Interviewer: The surface this binder covers combines arginine-rich helices with loops and a little strand. It belongs to a bacterial DUF3253 domain-containing protein.

The target sequence is: MKPAESTIRATIASLLKERGLGKTICPSEVARAIAGDTRRDWEPWMQQVRDTAAAMADEGSLQVTQRGHAVNAATAKGPIRLRLR

The starting minibinder is: DDEEEAELEAIFATDDIDELDKYLVYMSLDDLIRFGAKQYERTGDESYLRKLLQIFRRYLDPDEIEDILERNAKRDGSEAIAALQYYRENSQ

Predicted starting complex, target first:
Amino acid sequence: MKPAESTIRATIASLLKERGLGKTICPSEVARAIAGDTRRDWEPWMQQVRDTAAAMADEGSLQVTQRGHAVNAATAKGPIRLRLR
Amino acid sequence: DDEEEAELEAIFATDDIDELDKYLVYMSLDDLIRFGAKQYERTGDESYLRKLLQIFRRYLDPDEIEDILERNAKRDGSEAIAALQYYRENSQ
Repeated sequence: MKPAESTIRATIASLLKERGLGKTICPSEVARAIAGDTRRDWEPWMQQVRDTAAAMADEGSLQVTQRGHAVNAATAKGPIRLRLR
Repeated sequence: DDEEEAELEAIFATDDIDELDKYLVYMSLDDLIRFGAKQYERTGDESYLRKLLQIFRRYLDPDEIEDILERNAKRDGSEAIAALQYYRENSQ
């Protein structure tokens, strides 16, 4: 069951490393990288991505913001940005 | 996808900015750029670009808006370039 979390963590780190220092991604980019571009395939991953991002933020490895303010990725409404800390 | 397209049409048609949160929980901002820029190219109607910026100002800081538009302009070309130019001309 935790294999999905480890995949999500690795994907977040890989995408942000590719994007470059100081840049951000959104949760849907992570879900698509894991499951492909078909919405039916990637959409079920979205909450797990948000939950994993929240855990990474609690650990201090990720910053999650909305409108420039720190938010909880697991519960925030609307688009959020993920950044390596 | 028919479902995704219907949601994109609804997002650009609504005048209730607070209802946008319900649509955007799962929606990619990149998809909004592609849809809005494509509709502008098809119709010449700047309202699609104005709506796009209205949505982005709700969720992103100005530097994030410029960054996502620049990234999409480099990836997608002429349609996304128009959105970036509109933002730069109207973000002051």

How do they meet?

Designer: The binder's Leu24, Leu29 and Tyr59 gather around target Pro79, while its Tyr26 rests on Met46 and its Leu60 on Arg81. Binder Glu7, Asp31 and Asp67 form salt bridges with target Arg39, Arg32 and Lys23, respectively. All structures and binding effects here come from computer predictions, not measurements.

Interviewer: What does L24H/S28G do to the starting design?

Designer: Predicted affinity is about unchanged, so the start remains the incumbent, our best design so far. His24 keeps leucine's contact with target Pro79 and adds Gly78. Binder Ser28 only grazes the target's Ser28 and Arg32, so glycine has little to give up there.

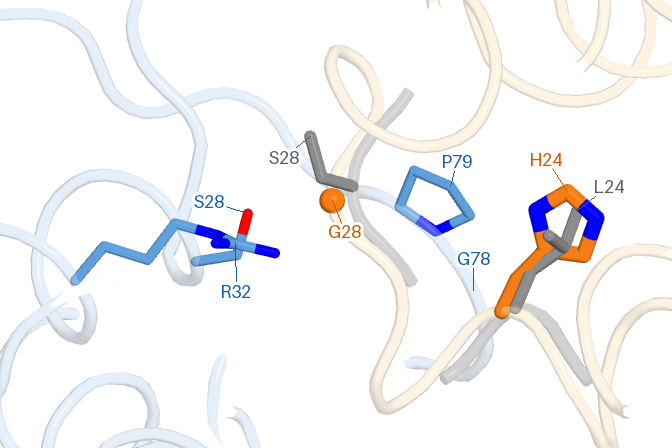
L24H/S28G near target Ser28, Arg32, Gly78 and Pro79, with old side chains gray, new ones orange and target residues blue. Only one of the repeated predictions is pictured each time, with dashes for its possible hydrogen bonds; the text counts only contacts that most of the models share.

Interviewer: And V25T, in the binder's second helix?

Designer: Predicted affinity rises sharply, and this becomes the incumbent. Threonine keeps valine's backbone hydrogen bond to target Arg50, lies against that residue, and adds a hydrogen bond to the backbone of target Gly78. Neighboring Tyr26 gains hydrogen bonds to target Arg39 and Gln47. Threonine is shaped like valine but carries a hydroxyl, which plausibly anchors the helix without adding bulk.

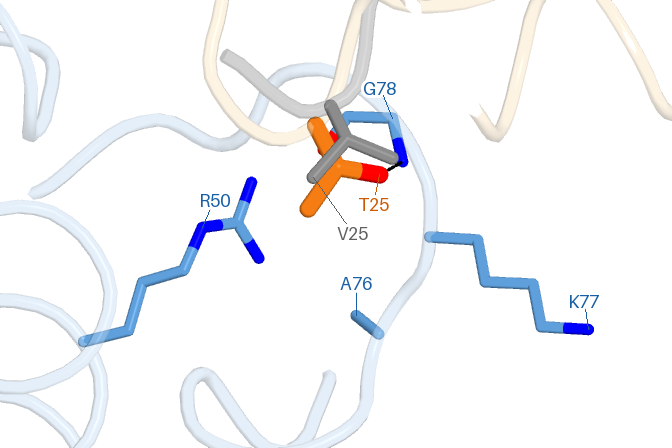
V25T beside target Arg50, Ala76, Lys77 and Gly78.

Interviewer: What about L29T, in the third helix?

Designer: It is computed to be strongly unfavorable. Leucine lies against target Pro79, whereas threonine only brushes Cys26 and Arg81. The binder's Tyr26 and Met27 also lose contacts with target Arg39. A shorter, more polar side chain probably cannot cover the proline's nonpolar ring.

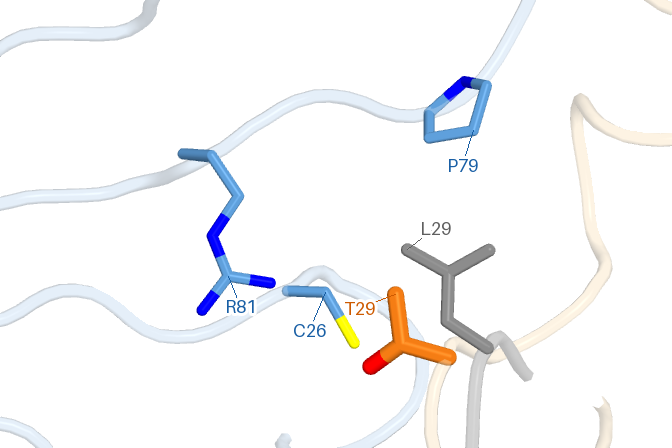
L29T with target Cys26, Pro79 and Arg81.

Interviewer: How does E64D fare in the fifth helix?

Designer: Predicted affinity rises, and Asp64 joins Thr25 in the incumbent. Like glutamate, aspartate contacts target Arg81 and forms a salt bridge with Arg83, but it also hydrogen bonds to Thr24. Binder Ile68 now meets Arg81 too. Being one carbon shorter seems to place the carboxylate better.

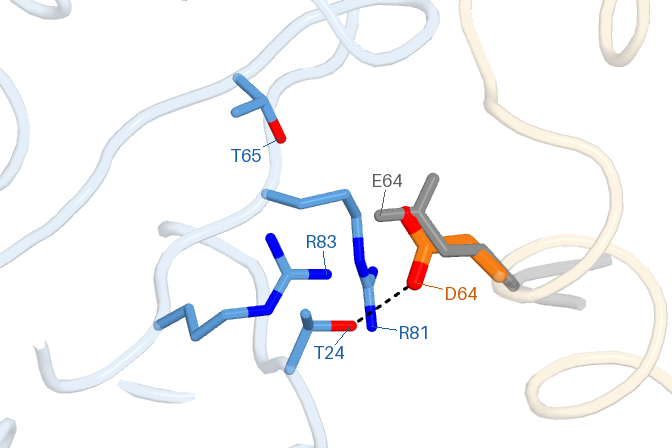
E64D among target Thr24, Thr65, Arg81 and Arg83.

Interviewer: What happens with L24Y?

Designer: Predicted affinity falls steeply. Tyrosine loses leucine's hold on target Pro79 and finds no lasting partner. Although binder Met27 picks up the proline, Thr25 loses its hydrogen bonds to target Arg50 and Gly78. The large ring may unseat this stretch of helix.

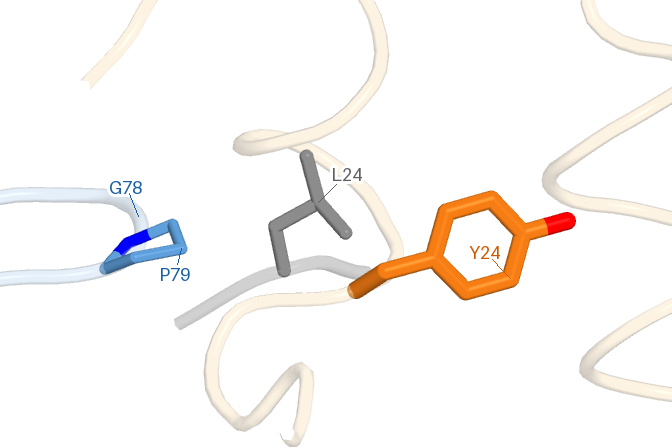
L24Y beside target Gly78 and Pro79.

Interviewer: And the pair D31E/D64E?

Designer: Together they are computed to be very unfavorable. In the third helix, Glu31 loses aspartate's salt bridge with target Arg32, and binder Ser28 loses its hydrogen bond to that arginine. Glu64 retains target Arg81 and Arg83 but drops Thr24. That reversal undoes an earlier gain and probably explains part of the fall, but D31E's own share is not isolated.

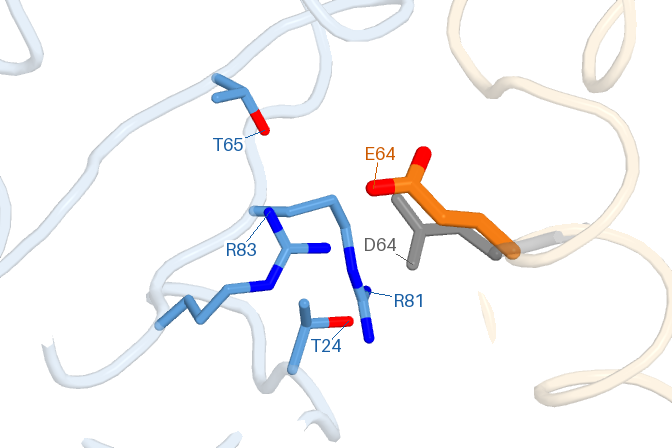
D64E among target Thr24, Thr65, Arg81 and Arg83.

Interviewer: Where does L24F lead?

Designer: To a large fall in predicted affinity. Phenylalanine keeps target Pro79 and adds Gly78, yet binder Thr25 loses its hydrogen bond to Gly78, and Tyr26 and Met27 lose contacts with target Arg39. As with tyrosine, the cost appears to come through the neighbors. Histidine was tolerated, but alongside S28G and before Thr25 was present.

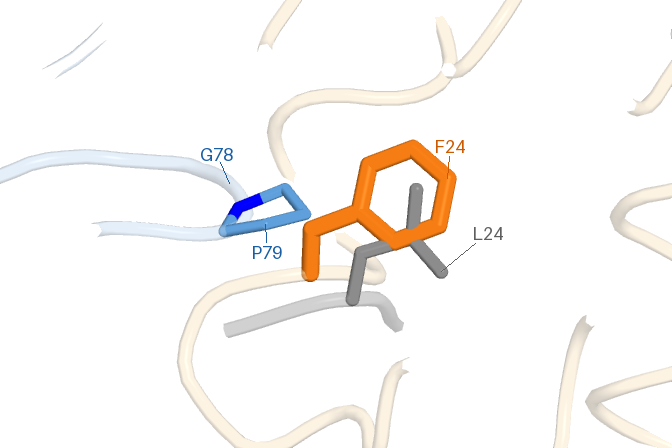
L24F beside target Gly78 and Pro79.

Interviewer: What about Y23R, one position earlier?

Designer: It is computed to be roughly neutral, and the incumbent stands. Neither tyrosine nor arginine engages the target consistently, which may be why such different chemistry is tolerated. Binder Leu29 loses its contact with target Pro79 without an evident penalty, so that contact alone may not explain leucine's value.

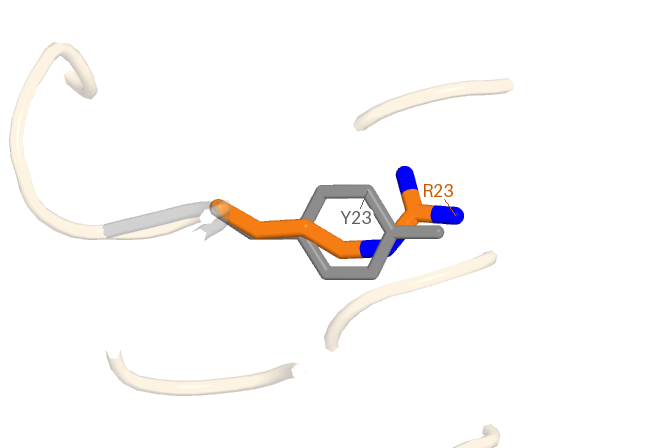
Y23R, with no target residue near enough to be drawn.

Interviewer: How does D21N/S28T compare?

Designer: Predicted affinity falls a long way. In the second helix, Asn21 touches target Lys77 as aspartate does, but without a complementary charge. In the following loop, the incumbent's Ser28 hydrogen bonds to target Arg32 and rests against Trp42, while threonine makes only glancing contacts. Binder Tyr26 and Met27 also lose contacts. Either the missing charge or the added methyl could be responsible.

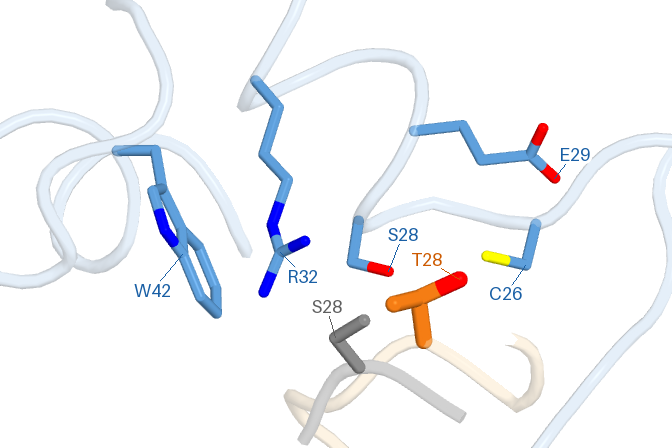
S28T near target Cys26, Ser28, Glu29, Arg32 and Trp42.

Interviewer: And M27E, in that same loop?

Designer: The substitution is computed to be unfavorable. Methionine lies along target Arg39, and glutamate replaces that contact with a salt bridge. The contacts don't explain the loss, though the cost of taking a carboxylate out of water may exceed what the charge pair returns.

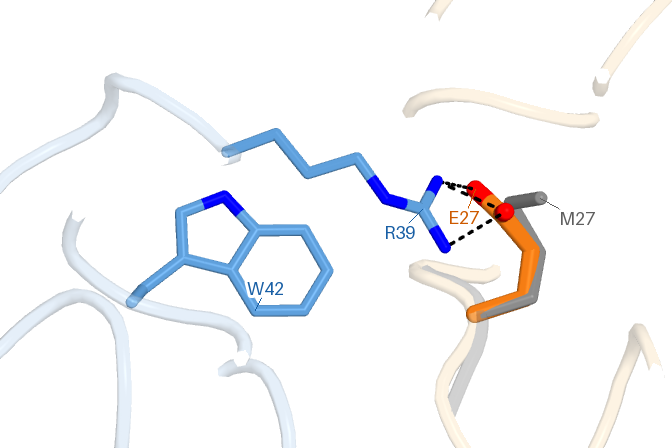
M27E beside target Arg39 and Trp42.

Interviewer: What does Y26F do?

Designer: Predicted affinity holds about level, so tyrosine stays. Phenylalanine preserves the contacts with target Glu43, Met46 and Gln47, plus the backbone hydrogen bond to Arg39. Only the hydrogen bond to Gln47 goes, suggesting that the ring matters more than its hydroxyl.

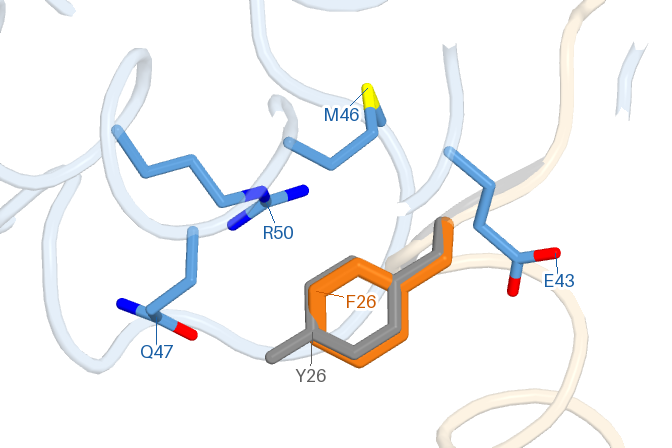
Y26F against target Glu43, Met46, Gln47 and Arg50.

Interviewer: And Y59F, in the fourth helix?

Designer: Here predicted affinity falls. Both rings lie against target Gln66, Gly78 and Pro79, and both residues make a backbone-to-backbone hydrogen bond with Arg67. Binder Asp30 now sits near target Glu29, a possible repulsion, but the contacts at position 59 don't reveal why the hydroxyl helps.

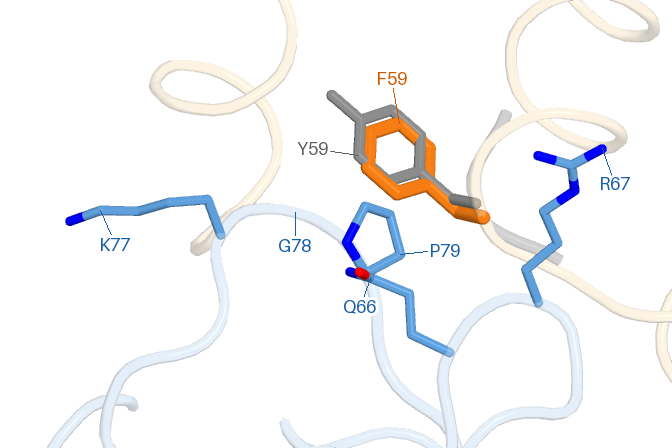
Y59F with target Gln66, Arg67, Lys77, Gly78 and Pro79.

Interviewer: What about its neighbor, with R58S?

Designer: The computed effect is about neutral, and it isn't carried forward. In the incumbent, Arg58 only skims target Arg67, while Ser58 hydrogen bonds to it through the binder's backbone. Removing a positive charge near an arginine sounds helpful, but this side chain probably sits too loosely to matter.

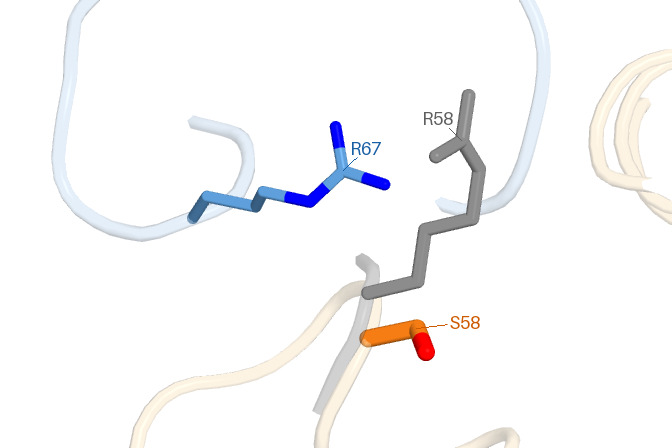
R58S beside target Arg67.

Interviewer: How does D61E fare, in the loop after that helix?

Designer: Predicted affinity hardly moves, leaving the incumbent in place. Aspartate makes only slight contact with target Arg67 and Gly68. The longer glutamate reaches Gly68 and hydrogen bonds to its backbone, which may simply replace an equally good bond to water.

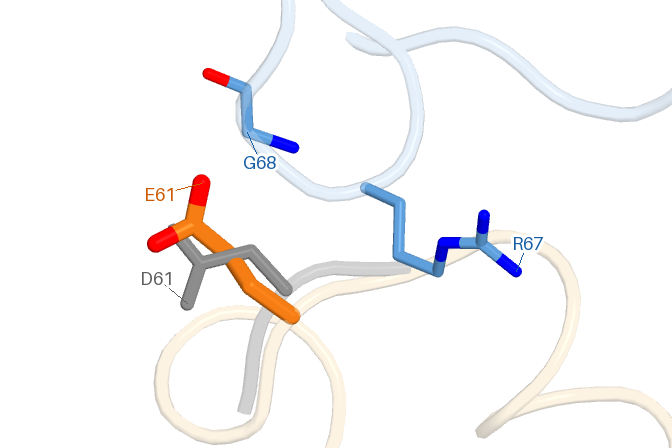
D61E near target Arg67 and Gly68.

Interviewer: And E7Q, in the first helix?

Designer: It is computed to make little difference, so Glu7 remains. The salt bridge with target Arg39 becomes a hydrogen bond, and binder Tyr26 loses its backbone bond to that arginine. A neutral polar partner seems sufficient here.

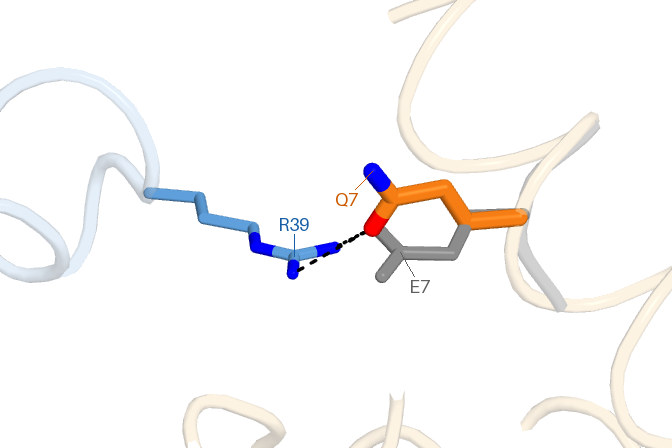
E7Q beside target Arg39.

Interviewer: What comes of Y59R/D67E?

Designer: The pair is computed to be strongly unfavorable. Arg59 keeps target Gln66, Pro79 and the backbone bond to Arg67, and even adds a hydrogen bond to Gln66, but loses Gly78. In the fifth helix, Glu67 gives up aspartate's salt bridge with target Lys23. Binder Tyr26 and Ser28 lose hydrogen bonds too. Extra positive charge against a basic surface or the broken salt bridge could each contribute.

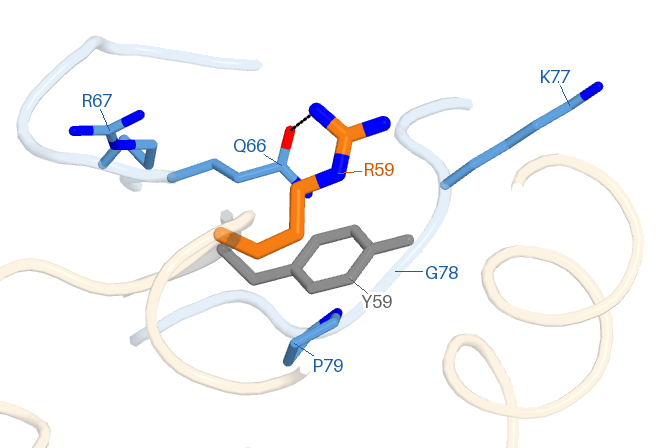
Y59R with target Gln66, Arg67, Lys77, Gly78 and Pro79.

Interviewer: What about L24E?

Designer: Predicted affinity falls markedly. Glutamate leaves target Pro79 to touch Lys77 and hydrogen bond to the backbone of Gly78. Meanwhile binder Thr25 loses its bonds to target Gly78 and Arg50. Tyrosine, phenylalanine and glutamate all cost Thr25 its Gly78 bond, so leucine's role may be to fit the proline while leaving that neighbor seated.

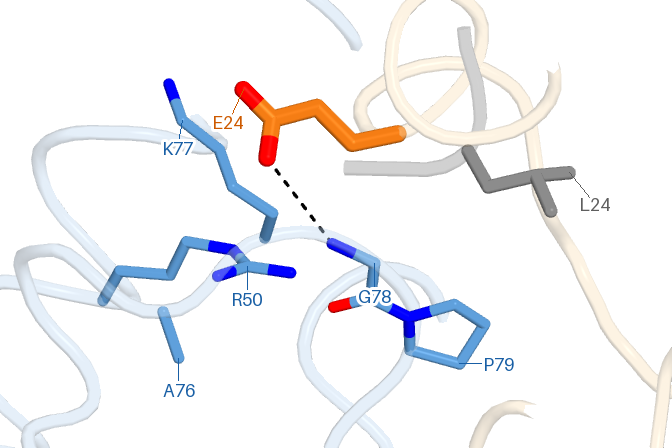
L24E near target Arg50, Ala76, Lys77, Gly78 and Pro79.

Interviewer: And E4L/S91P, at opposite ends of the binder?

Designer: This is computed to be favorable, and both substitutions enter the incumbent. Leu4 touches target Arg39 as glutamate does, perhaps suiting the arginine's hydrocarbon stem better. Neither serine nor proline at position 91 holds on to the target, and binder Tyr26 and Met27 actually lose contacts with Arg39. The contacts don't account for the gain, and neither substitution can be credited alone.

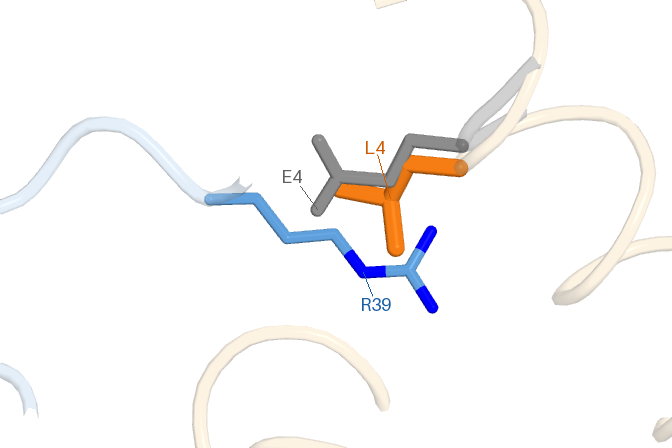
E4L beside target Arg39.

Interviewer: What does N90H do?

Designer: Predicted affinity stays much the same, and the incumbent is retained. Neither asparagine nor histidine in this terminal loop makes a persistent contact with the target, consistent with a position outside the interface.

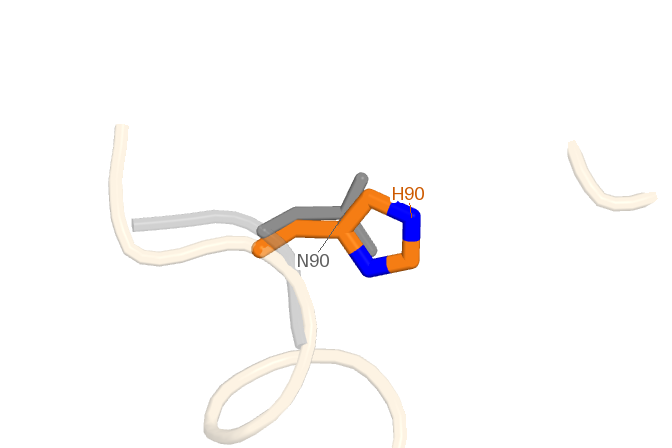
N90H, with no target residue close enough to be drawn.

Interviewer: Which design is best overall?

Designer: The one carrying E4L/V25T/E64D/S91P. Its predicted affinity is far above the start's, and its interface is modelled with confidence.

Its sequence is: DDELEAELEAIFATDDIDELDKYLTYMSLDDLIRFGAKQYERTGDESYLRKLLQIFRRYLDPDDIEDILERNAKRDGSEAIAALQYYRENPQ

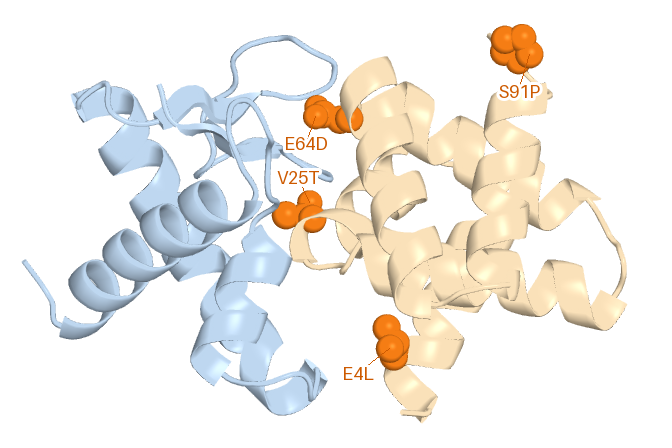
The whole final complex, with the target pale blue, the binder pale orange and side chains that differ from the start as orange spheres.

Interviewer: So what does this target want from a binder?

Designer: The predictions favor a close fit around target Gly78 and Pro79, with leucines at binder positions 24 and 29 and tyrosine at 59. The clearest gain comes from threonine at 25, whose hydrogen bonds link target Gly78 and Arg50. An aromatic ring at binder position 26 covers target Met46 and Gln47, with or without a hydroxyl.

Around that center, they favor short acidic side chains. Binder Asp64 reaches target Thr24 and is preferred to glutamate. Binder Asp31 and Asp67 pair with target Arg32 and Lys23, and are worth keeping along with Asp21 and Ser28, though substitutions at those four positions appear only in pairs. Methionine is preferred to glutamate at 27, and Leu4 and Pro91 are supported only together. Binder positions 7, 23, 58, 61 and 90 tolerate the substitutions tried.

The predictions argue against tyrosine, phenylalanine or glutamate at 24, threonine at 29, and removing the hydroxyl at 59. They also discourage adding acidic residues merely because the target is basic: a new salt bridge or hydrogen bond can come with lower predicted affinity, especially when it displaces the bonds a neighbor already makes.